# Editing a nanobody against a Photobacterium EAL domain protein

The target is an EAL domain-containing protein from Photobacterium; the sequence used may cover just one domain.

Target sequence: MGTISNGLFLMCNQKSVITKKTIIDGLSHNLFINNYQPIYNVEDNSLNGVEVLLRFKSPYLGDISPEHFIASAERENLISELFFFSANQAIKDLNYNHRLKKISINISPSTLNVPYLYRWLRDKCKDNCIPNKNVTLEITENVEYIETKTSLENIEKLKLLGFGLSIDDFGTGYSSLSRLRAIPFTELKIDKMFIENITTNYSDRKIIEHLVDLTQSMGLQTVAEGIENLETYRIVKDLGVNLCQGYFFHKPMTIDDILNVSI

The site spans several helices and adjoining loops, mixing aliphatic and aromatic patches with charged side chains. The binder is a nanobody (VHH).

Starting sequence: QVQLQESGGGLVQPGGSLRLSCAASGFDFDGYRMYWVRQAPEKGLEWVSVIGVIGNFTYYADSVKGRFTVSRDNAKNTLYLQMNSLKPEDAAQYYCAKQRDGGGGPYFDVRGQGTQVTVSS

The two are predicted to dock like this:
Amino acid sequence: MGTISNGLFLMCNQKSVITKKTIIDGLSHNLFINNYQPIYNVEDNSLNGVEVLLRFKSPYLGDISPEHFIASAERENLISELFFFSANQAIKDLNYNHRLKKISINISPSTLNVPYLYRWLRDKCKDNCIPNKNVTLEITENVEYIETKTSLENIEKLKLLGFGLSIDDFGTGYSSLSRLRAIPFTELKIDKMFIENITTNYSDRKIIEHLVDLTQSMGLQTVAEGIENLETYRIVKDLGVNLCQGYFFHKPMTIDDILNVSI
Amino acid sequence: QVQLQESGGGLVQPGGSLRLSCAASGFDFDGYRMYWVRQAPEKGLEWVSVIGVIGNFTYYADSVKGRFTVSRDNAKNTLYLQMNSLKPEDAAQYYCAKQRDGGGGPYFDVRGQGTQVTVSS
Repeated sequence: MGTISNGLFLMCNQKSVITKKTIIDGLSHNLFINNYQPIYNVEDNSLNGVEVLLRFKSPYLGDISPEHFIASAERENLISELFFFSANQAIKDLNYNHRLKKISINISPSTLNVPYLYRWLRDKCKDNCIPNKNVTLEITENVEYIETKTSLENIEKLKLLGFGLSIDDFGTGYSSLSRLRAIPFTELKIDKMFIENITTNYSDRKIIEHLVDLTQSMGLQTVAEGIENLETYRIVKDLGVNLCQGYFFHKPMTIDDILNVSI
Repeated sequence: QVQLQESGGGLVQPGGSLRLSCAASGFDFDGYRMYWVRQAPEKGLEWVSVIGVIGNFTYYADSVKGRFTVSRDNAKNTLYLQMNSLKPEDAAQYYCAKQRDGGGGPYFDVRGQGTQVTVSS
């Protein structure tokens, strides 16, 4: 029962643990690629921006699920490597696109703890002629590491430089309100769990209504995730949500597809 | 046990060049982001450069950008810093450092004795 330390084991057990070597090999052989999910202005249904969604595609292993390779990258301390790859590619792919007001990139607490992060993002935006305000970093609610001196400095500097800061998966954790007080977010994303029940669950609808009121009083934009049908879209519009995304509009797209739509 | 051994420092005139090396052992070198940091007398550690696990990502402090080049040879477990157009301000003890395994504290560890770079006419 020896250890299988190469891609053969992964091919036989694709549902199991993705190893550190698998991720490093994926980087070395250019097996990671960005897809982009469109984000729309709720008011007029026009394209506002995109969320960057990293994909792991192998001609030998097939498509590897994000929940598997992201979890492994977090565990193996490689998530920052994936962030820098994905962010660099997105900024280059979408540079000088005058229609897009937002490029949203997911960021982990461990990447926020990288001291040169804010300078690197500044330089990448400058080198690619993208206004800093058009790049938004999405921070998930469910993580603790933001309280380091380094991560707080990065957050402060990113805000001063004009980057967007989004709290993702809001309402799924226990410290959401204290985080809203501590971090100068510009945007709040309403998790799909509240959106998917909006037509049948009065409590979820009231929660969204109050979140919109809160964000308006704090000067934040709201984004509704998981819009899958017209009825849900109309409800979030009536509740005053600013932006939305979901399969009702488009599934995640390749760079070629999104550039064609953005014209 | 993680070991990092810096070498290649010395005395150089302004405008000169040096190439620093960092020999790594005791860990899976090609699995970690690597750093160069430096410390001038009575100053804290200053971050100089970073290189990603496969060498395709590099980034530099503004003070050295365009003059220094970081590289790695994962087959030899060795990190390099090519320093061109050296200035008196670059004089420092130079250390390599490994990406930390876990959370908390600084994101890198300085483990070696470092190598001294002196710039004078």

Every complex here is modelled, so structures and binding outcomes alike are predictions, not measurements. Numbering runs sequentially along each chain, without an antibody scheme, and residues belong to the binder unless marked as the target's.

At the start, Arg33 in CDR1 forms a salt bridge with target Glu81. In CDR2, Val53 and Ile54 cover target Leu78 and Leu27, while Phe57 and Tyr59 meet target Tyr116 and Trp120. Tyr107 in CDR3 rests on target Val114 and Pro115. This design is the current lead, and each mutant is built from and compared with the lead of the moment.

## 1. Positions 50, 57, 59 and 101

With Val50 to Phe, Phe57 to Ile and Tyr59 to Met in CDR2, plus Asp101 to Leu in CDR3, the modelled interaction gets weaker. All three CDR2 positions lose target Tyr116. Methionine also lacks the hydroxyl of Tyr59, and hydrogen bonds to target Asp123 and the target Arg119 backbone disappear. New packing, including Leu101 against target Asn77, apparently cannot compensate, and the edits are dropped.

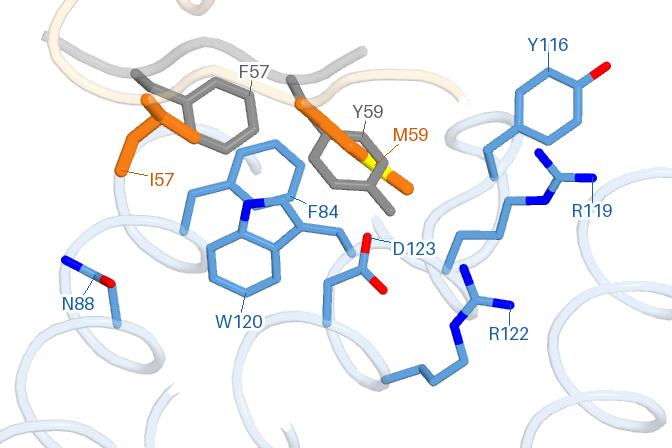
Tyr59 to Met and Phe57 to Ile, with old side chains gray, new ones orange, and target residues including Phe84, Tyr116 and Trp120 blue. The close-ups each come from a single predicted structure, whose polar contacts are dashed; the text goes by what most predictions agree on, which may be fewer bonds.

## 2. Positions 53, 58, 101 and 103

Val53 to Ala, Thr58 to Ile, Asp101 to Tyr and Gly103 to Ser make the modelled interaction far weaker. No reliable pose emerges, so new contacts cannot be read. Trimming Val53 may remove its packing against target Leu78 and Glu81, though the other edits could contribute. The current lead stands.

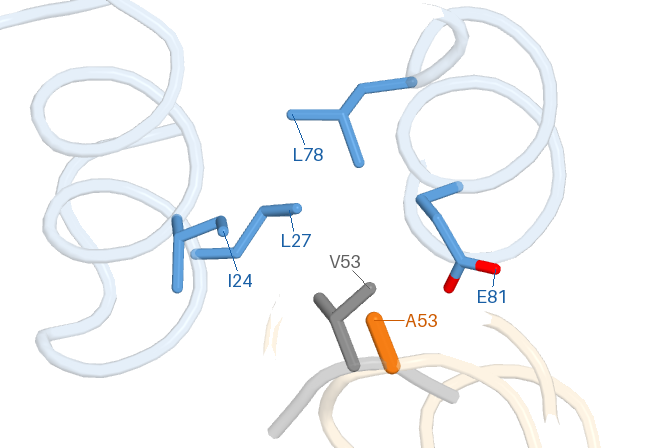
Val53 to Ala beside target Ile24, Leu27, Leu78 and Glu81.

## 3. Positions 30, 33, 103 and 104

This mutant combines Asp30 to Arg and Arg33 to Gln in CDR1 with Gly103 to Ser and Gly104 to Tyr in CDR3, and the modelled interaction gets stronger. Gln33 replaces the salt bridge to target Glu81 with a hydrogen bond. The Ser103 backbone bonds to target Asn113, Tyr104 reaches target Ile146, and the unedited Tyr35 settles against target Tyr116. The broader footprint may explain the gain. All four edits carry forward.

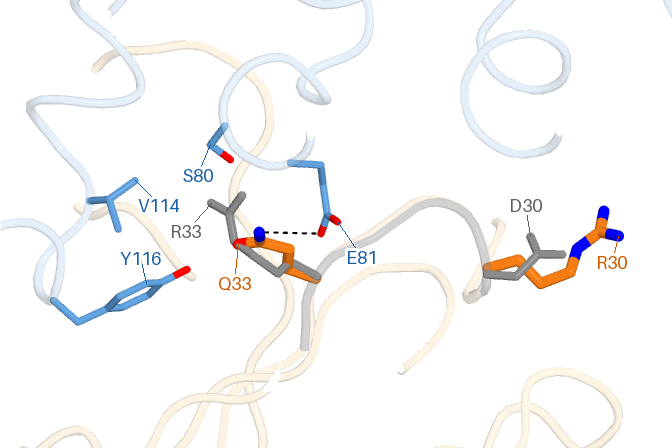
Arg33 to Gln and Asp30 to Arg, with target Ser80, Glu81, Val114 and Tyr116.

## 4. Positions 54 and 106

After Ile54 to Val in CDR2 and Pro106 to Asp in CDR3, the modelled interaction is stronger. The shorter Val54 sits against target Ser28 instead of target Leu27. Asp106 has no lasting contact, but Phe108 now meets target Pro115, perhaps because removing proline lets the loop adjust. Tyr35 loses its packing on target Tyr116. This mutant becomes the current lead.

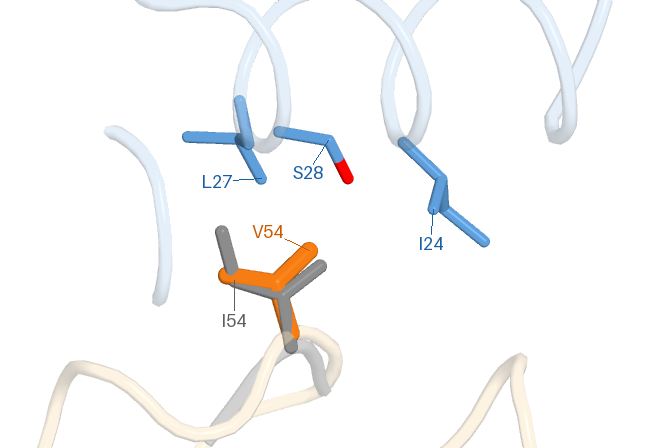
Ile54 to Val near target Ile24, Leu27 and Ser28.

## 5. Positions 33 and 104

Gln33 to Glu and Tyr104 to Gly leave the modelled interaction about the same. Glu33 trades a hydrogen bond for a like charge beside target Glu81, and the contacts do not explain why this is tolerated. Tyr104 has already lost steady contact in the current lead, so its ring may be dispensable. Neither edit is kept.

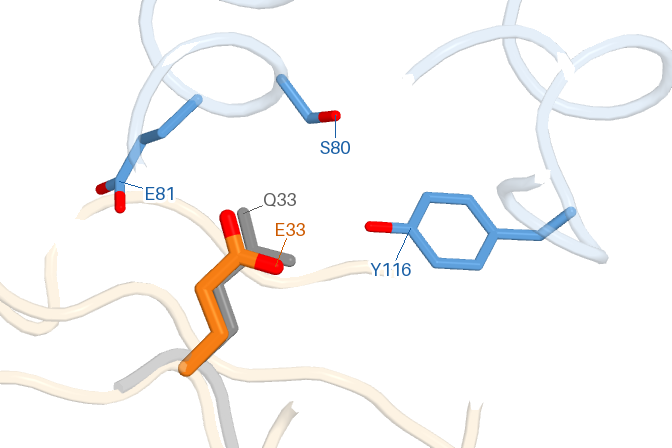
Gln33 to Glu among target Ser80, Glu81 and Tyr116.

## 6. Positions 35 and 50

Pairing Tyr35 to Arg in CDR1 with Val50 to Leu in CDR2 gives a much weaker modelled interaction. Arg35, like the tyrosine, only grazes target Tyr116, and Leu50 still lies against that ring. However, the binder shifts: framework Trp47 leaves target Tyr116, Phe57 leaves target Trp120, and Tyr59 loses its bond to the target Arg119 backbone. Extra bulk or charge may unsettle this aromatic cluster. Both edits are discarded.

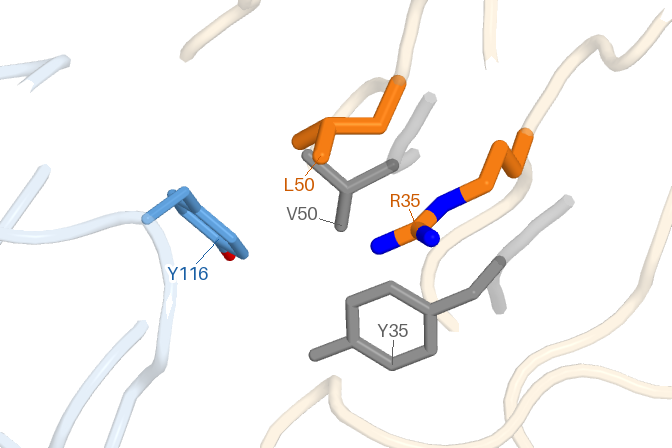
Val50 to Leu and Tyr35 to Arg around target Tyr116.

## 7. Positions 32 and 33

Tyr32 to Ala and Gln33 to Met, both in CDR1, strengthen the modelled interaction. Tyr32 only brushes target Lys20; with alanine there, Asp28 forms a salt bridge to that lysine, possibly because the ring is out of the way. Met33 packs against target Glu81 without a hydrogen bond. Tyr35 regains target Tyr116 and Val54 adds target Leu27, while Phe57 leaves target Tyr116 and Asp101 loses its bond to target Asn77. Both edits join the current lead.

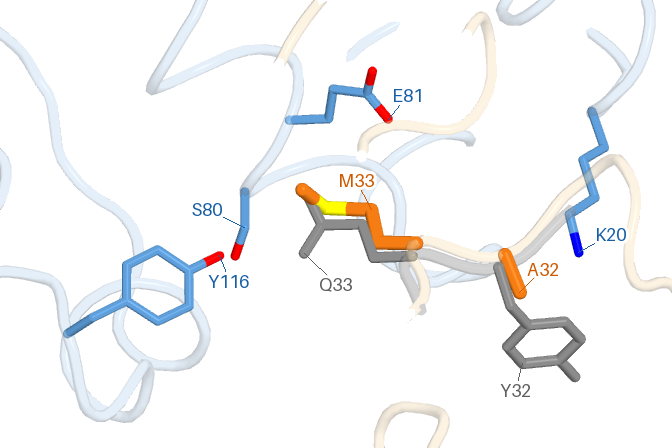
Gln33 to Met and Tyr32 to Ala, with target Lys20, Ser80, Glu81 and Tyr116.

## 8. Positions 50 and 107

With Val50 to Leu and Tyr107 to Ser, the modelled interaction weakens sharply. The Tyr107 ring covers target Asn113, Val114 and Pro115, whereas the small serine holds none of this loop. Leu50 loses target Tyr116 and the pose moves. Either loss could account for the result, and the current lead is retained.

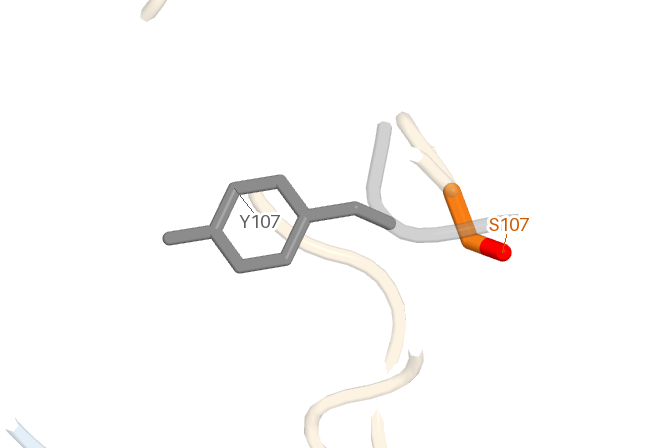
Tyr107 to Ser, with the old binder overlaid on the new pose.

## 9. Positions 30, 31, 53 and 107

The edits are Arg30 to Gln, Gly31 to Phe, Val53 to Ala and Tyr107 to Asp, and the modelled interaction gets far weaker. Phe31 gains packing on target Lys20, Lys21 and Ile24. Ala53 keeps its backbone hydrogen bond to target Glu81 but loses valine's packing, and the charged Asp107 abandons the largely nonpolar patch at target Val114 and Pro115. The losses seem to outweigh the gain, and nothing carries forward.

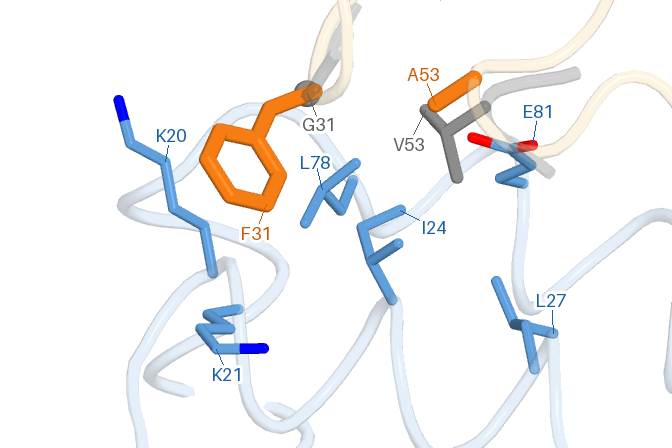
Gly31 to Phe and Val53 to Ala, with target residues including Lys20, Ile24, Leu78 and Glu81.

## 10. Positions 31, 53, 54 and 99

Together, Gly31 to Phe, Val53 to Ala, Val54 to Phe and Gln99 to Gly greatly weaken the modelled interaction. The mutant has no dependable placement. In the current lead, the two valines cover target Ile24, Leu27 and Leu78, so shrinking one while enlarging the other may spoil the fit. The edits are set aside.

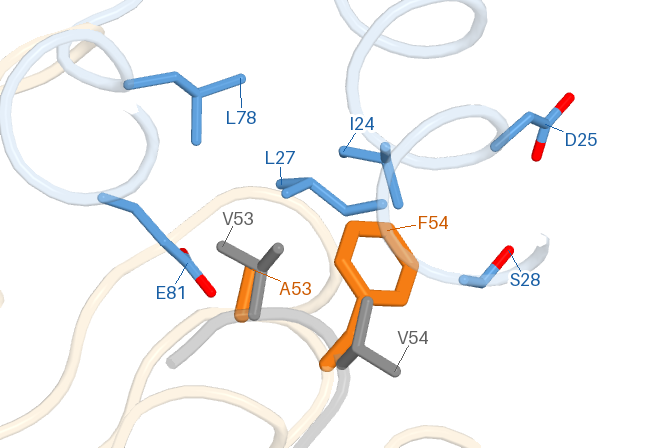
Val54 to Phe and Val53 to Ala, overlaid on the earlier pose near target Ile24, Leu27, Ser28 and Leu78.

## 11. Positions 31 and 108

Gly31 to Leu in CDR1 and Phe108 to Asn in CDR3 yield a far weaker modelled interaction. Leu31 adds contact with target Lys20 and Ile24. The polar Asn108, however, gives up target Pro115, and Tyr107 slips off target Asn113 and Val114. Aromatic rings pack well against proline, and Phe108 may also brace its neighbour. The current lead stays.

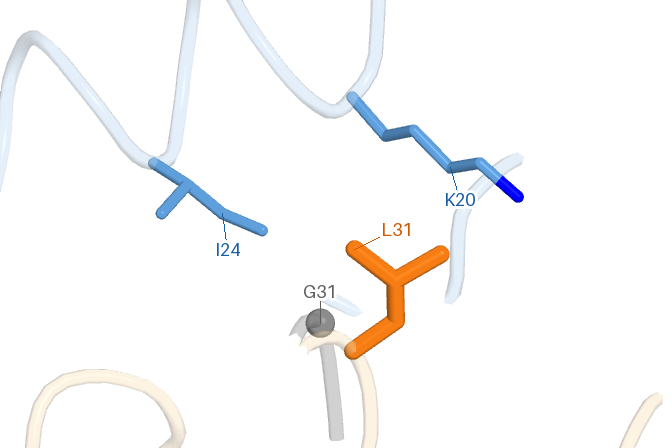
Gly31 to Leu beside target Lys20 and Ile24.

## 12. Positions 33 and 58

After Met33 to Gln and Thr58 to Arg, the modelled interaction is essentially unchanged. Gln33 still packs against target Glu81, and position 58 in CDR2 makes no steady contact either way. Phe57 replaces Tyr35 against target Tyr116. This suggests that methionine itself is not essential to the gain in mutant 7. The edits are not adopted.

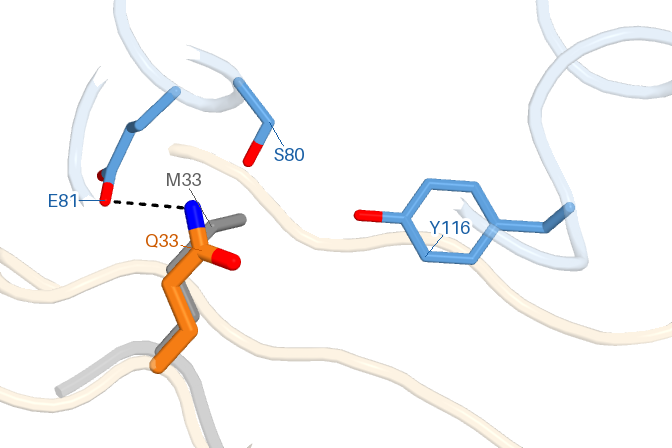
Met33 to Gln near target Ser80, Glu81 and Tyr116.

## 13. Positions 50, 52, 59 and 101

This mutant carries Val50 to Leu, Gly52 to Asn, Tyr59 to His and Asp101 to Asn; its modelled interaction is much weaker. Asn52 gains a hydrogen bond to target Glu81, but Leu50 loses target Tyr116. The shorter His59 keeps a bond to the target Trp120 backbone while losing those to target Arg119 and Asp123. Histidine probably lacks tyrosine's reach. The current lead remains.

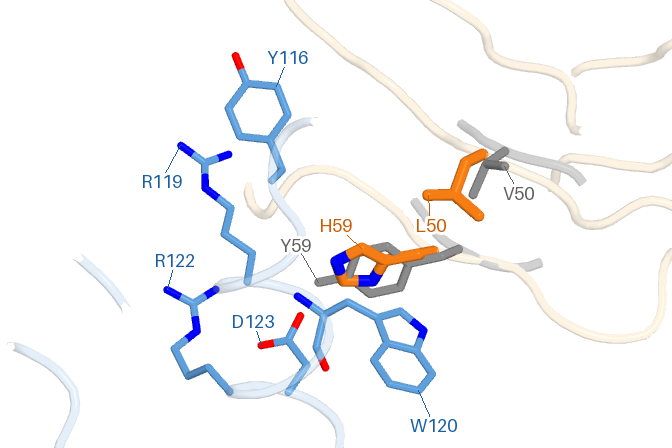
Tyr59 to His and Val50 to Leu, with target Tyr116, Arg119, Trp120, Arg122 and Asp123.

## 14. Positions 30 and 59

Arg30 to Leu and Tyr59 to Phe make the modelled interaction far weaker. Leu30 gains packing on target Ile24. Phe59, lacking the hydroxyl, loses all of tyrosine's hydrogen bonds and retains only target Trp120, while Tyr35 and Val50 come away from target Tyr116. The hydroxyl likely helps position this whole region, although the edit is not tested alone. Neither edit is kept.

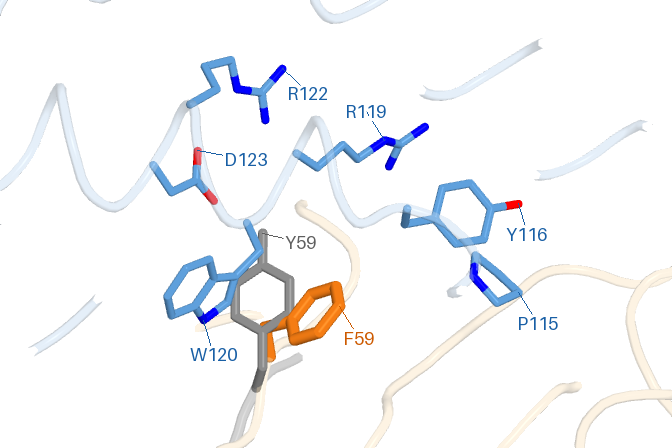
Tyr59 to Phe among target residues including Tyr116, Arg119, Trp120 and Asp123.

## 15. Positions 31 and 33

With Gly31 to Asp and Met33 to Asn, the modelled interaction gets much weaker. Asp31 forms a salt bridge with target Lys20, but Asp28 loses its own, so the pairing merely moves. The short Asn33 scarcely reaches target Glu81, and Tyr35 and Val54 lose packing too, suggesting a disturbance beyond the edited sites. The mutant is dropped.

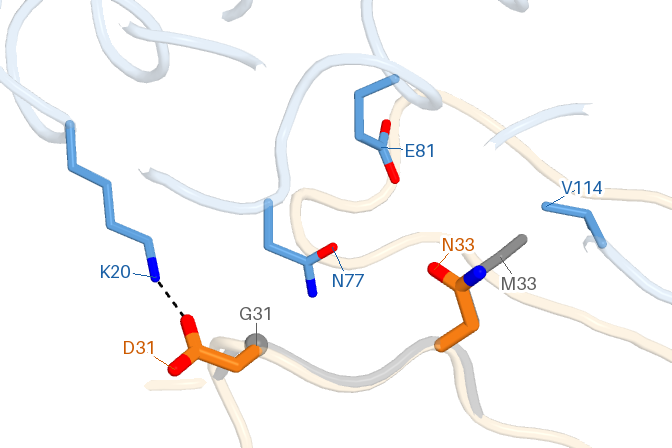
Gly31 to Asp and Met33 to Asn near target Lys20, Asn77, Glu81 and Val114, with the old binder overlaid on the new pose.

## 16. Positions 28 and 54

Combining Asp28 to Pro with Val54 to Phe leaves the modelled interaction far weaker. No trustworthy pose is available to inspect. Proline cannot form the salt bridge to target Lys20, and phenylalanine may be too bulky beside target Leu27 and Ser28. The current lead holds.

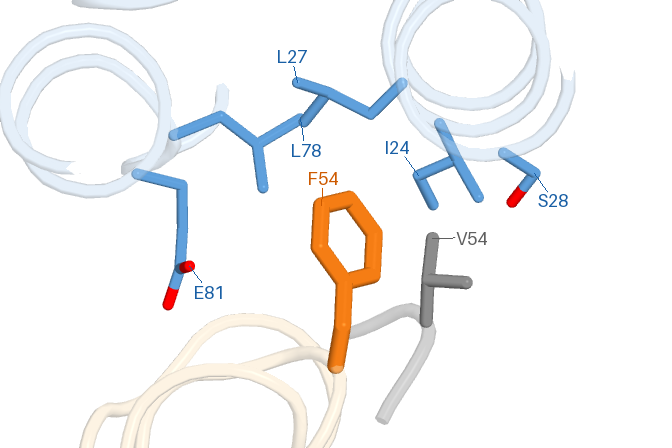
Val54 to Phe with target Ile24, Leu27, Ser28, Leu78 and Glu81.

## 17. Positions 30 and 54

Under Arg30 to Gly and Val54 to Leu, the modelled interaction holds roughly steady. Position 30 only skims target Ile24 either way, and Leu54 preserves the packing on target Leu27 and Ser28. A modestly larger aliphatic side chain appears to fit. The edits are not carried forward.

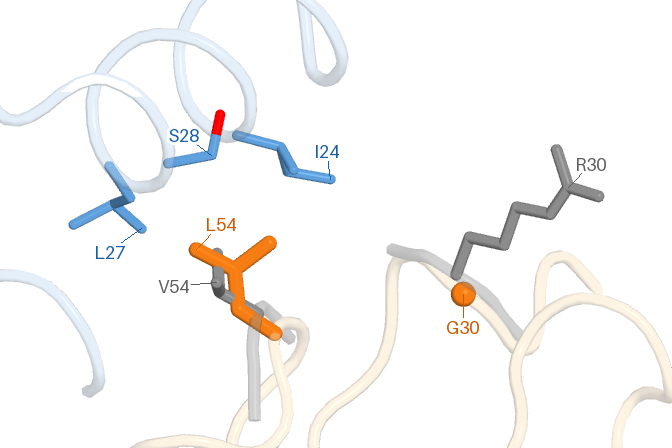
Val54 to Leu and Arg30 to Gly near target Ile24, Leu27 and Ser28.

## The resulting design

Mutant 7 is the best overall, with a confidently predicted interface and a far stronger modelled interaction than the start. It carries Asp30 to Arg, Tyr32 to Ala, Arg33 to Met, Ile54 to Val, Gly103 to Ser, Gly104 to Tyr and Pro106 to Asp.

Final sequence: QVQLQESGGGLVQPGGSLRLSCAASGFDFRGAMMYWVRQAPEKGLEWVSVIGVVGNFTYYADSVKGRFTVSRDNAKNTLYLQMNSLKPEDAAQYYCAKQRDGSYGDYFDVRGQGTQVTVSS

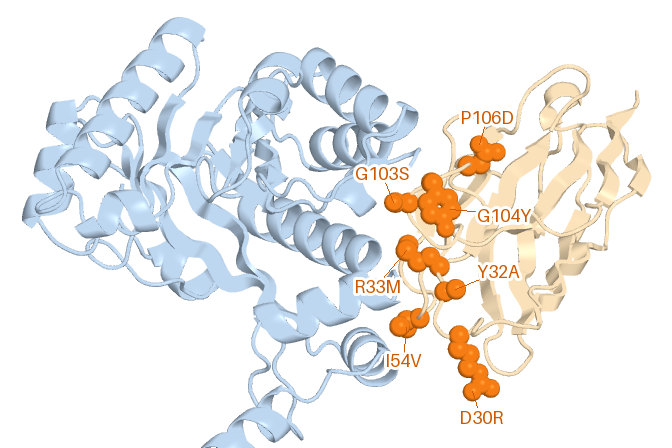
The whole final complex, with the target pale blue, the binder pale orange, and side chains that differ from the start as orange spheres.

## What this target wants

Every mutant combines edits, so preferences at single positions are inferences. The predictions favor tyrosine at 59, packing and hydrogen bonding around target Arg119, Trp120 and Asp123. Nearby, they favor a compact Val50 with aromatic Tyr35 and Trp47 around target Tyr116, and Phe57 against target Phe84 and Trp120. Aromatic rings at 107 and 108 suit the target loop around Pro115.

At the aliphatic patch, the predictions favor valine at 53 and valine or leucine at 54. Methionine or glutamine at 33 suits target Glu81. The favored design also pairs Asp28, Asp62 and Lys65 with target Lys20, Arg122 and Asp123, respectively, and keeps 31 and 32 small.

The predictions argue against larger side chains at 50, alanine at 53, phenylalanine at 54, replacements for Tyr59, and small polar residues at 107 or 108. New contacts from 30 or 31 do not rescue mutants that give up this central packing.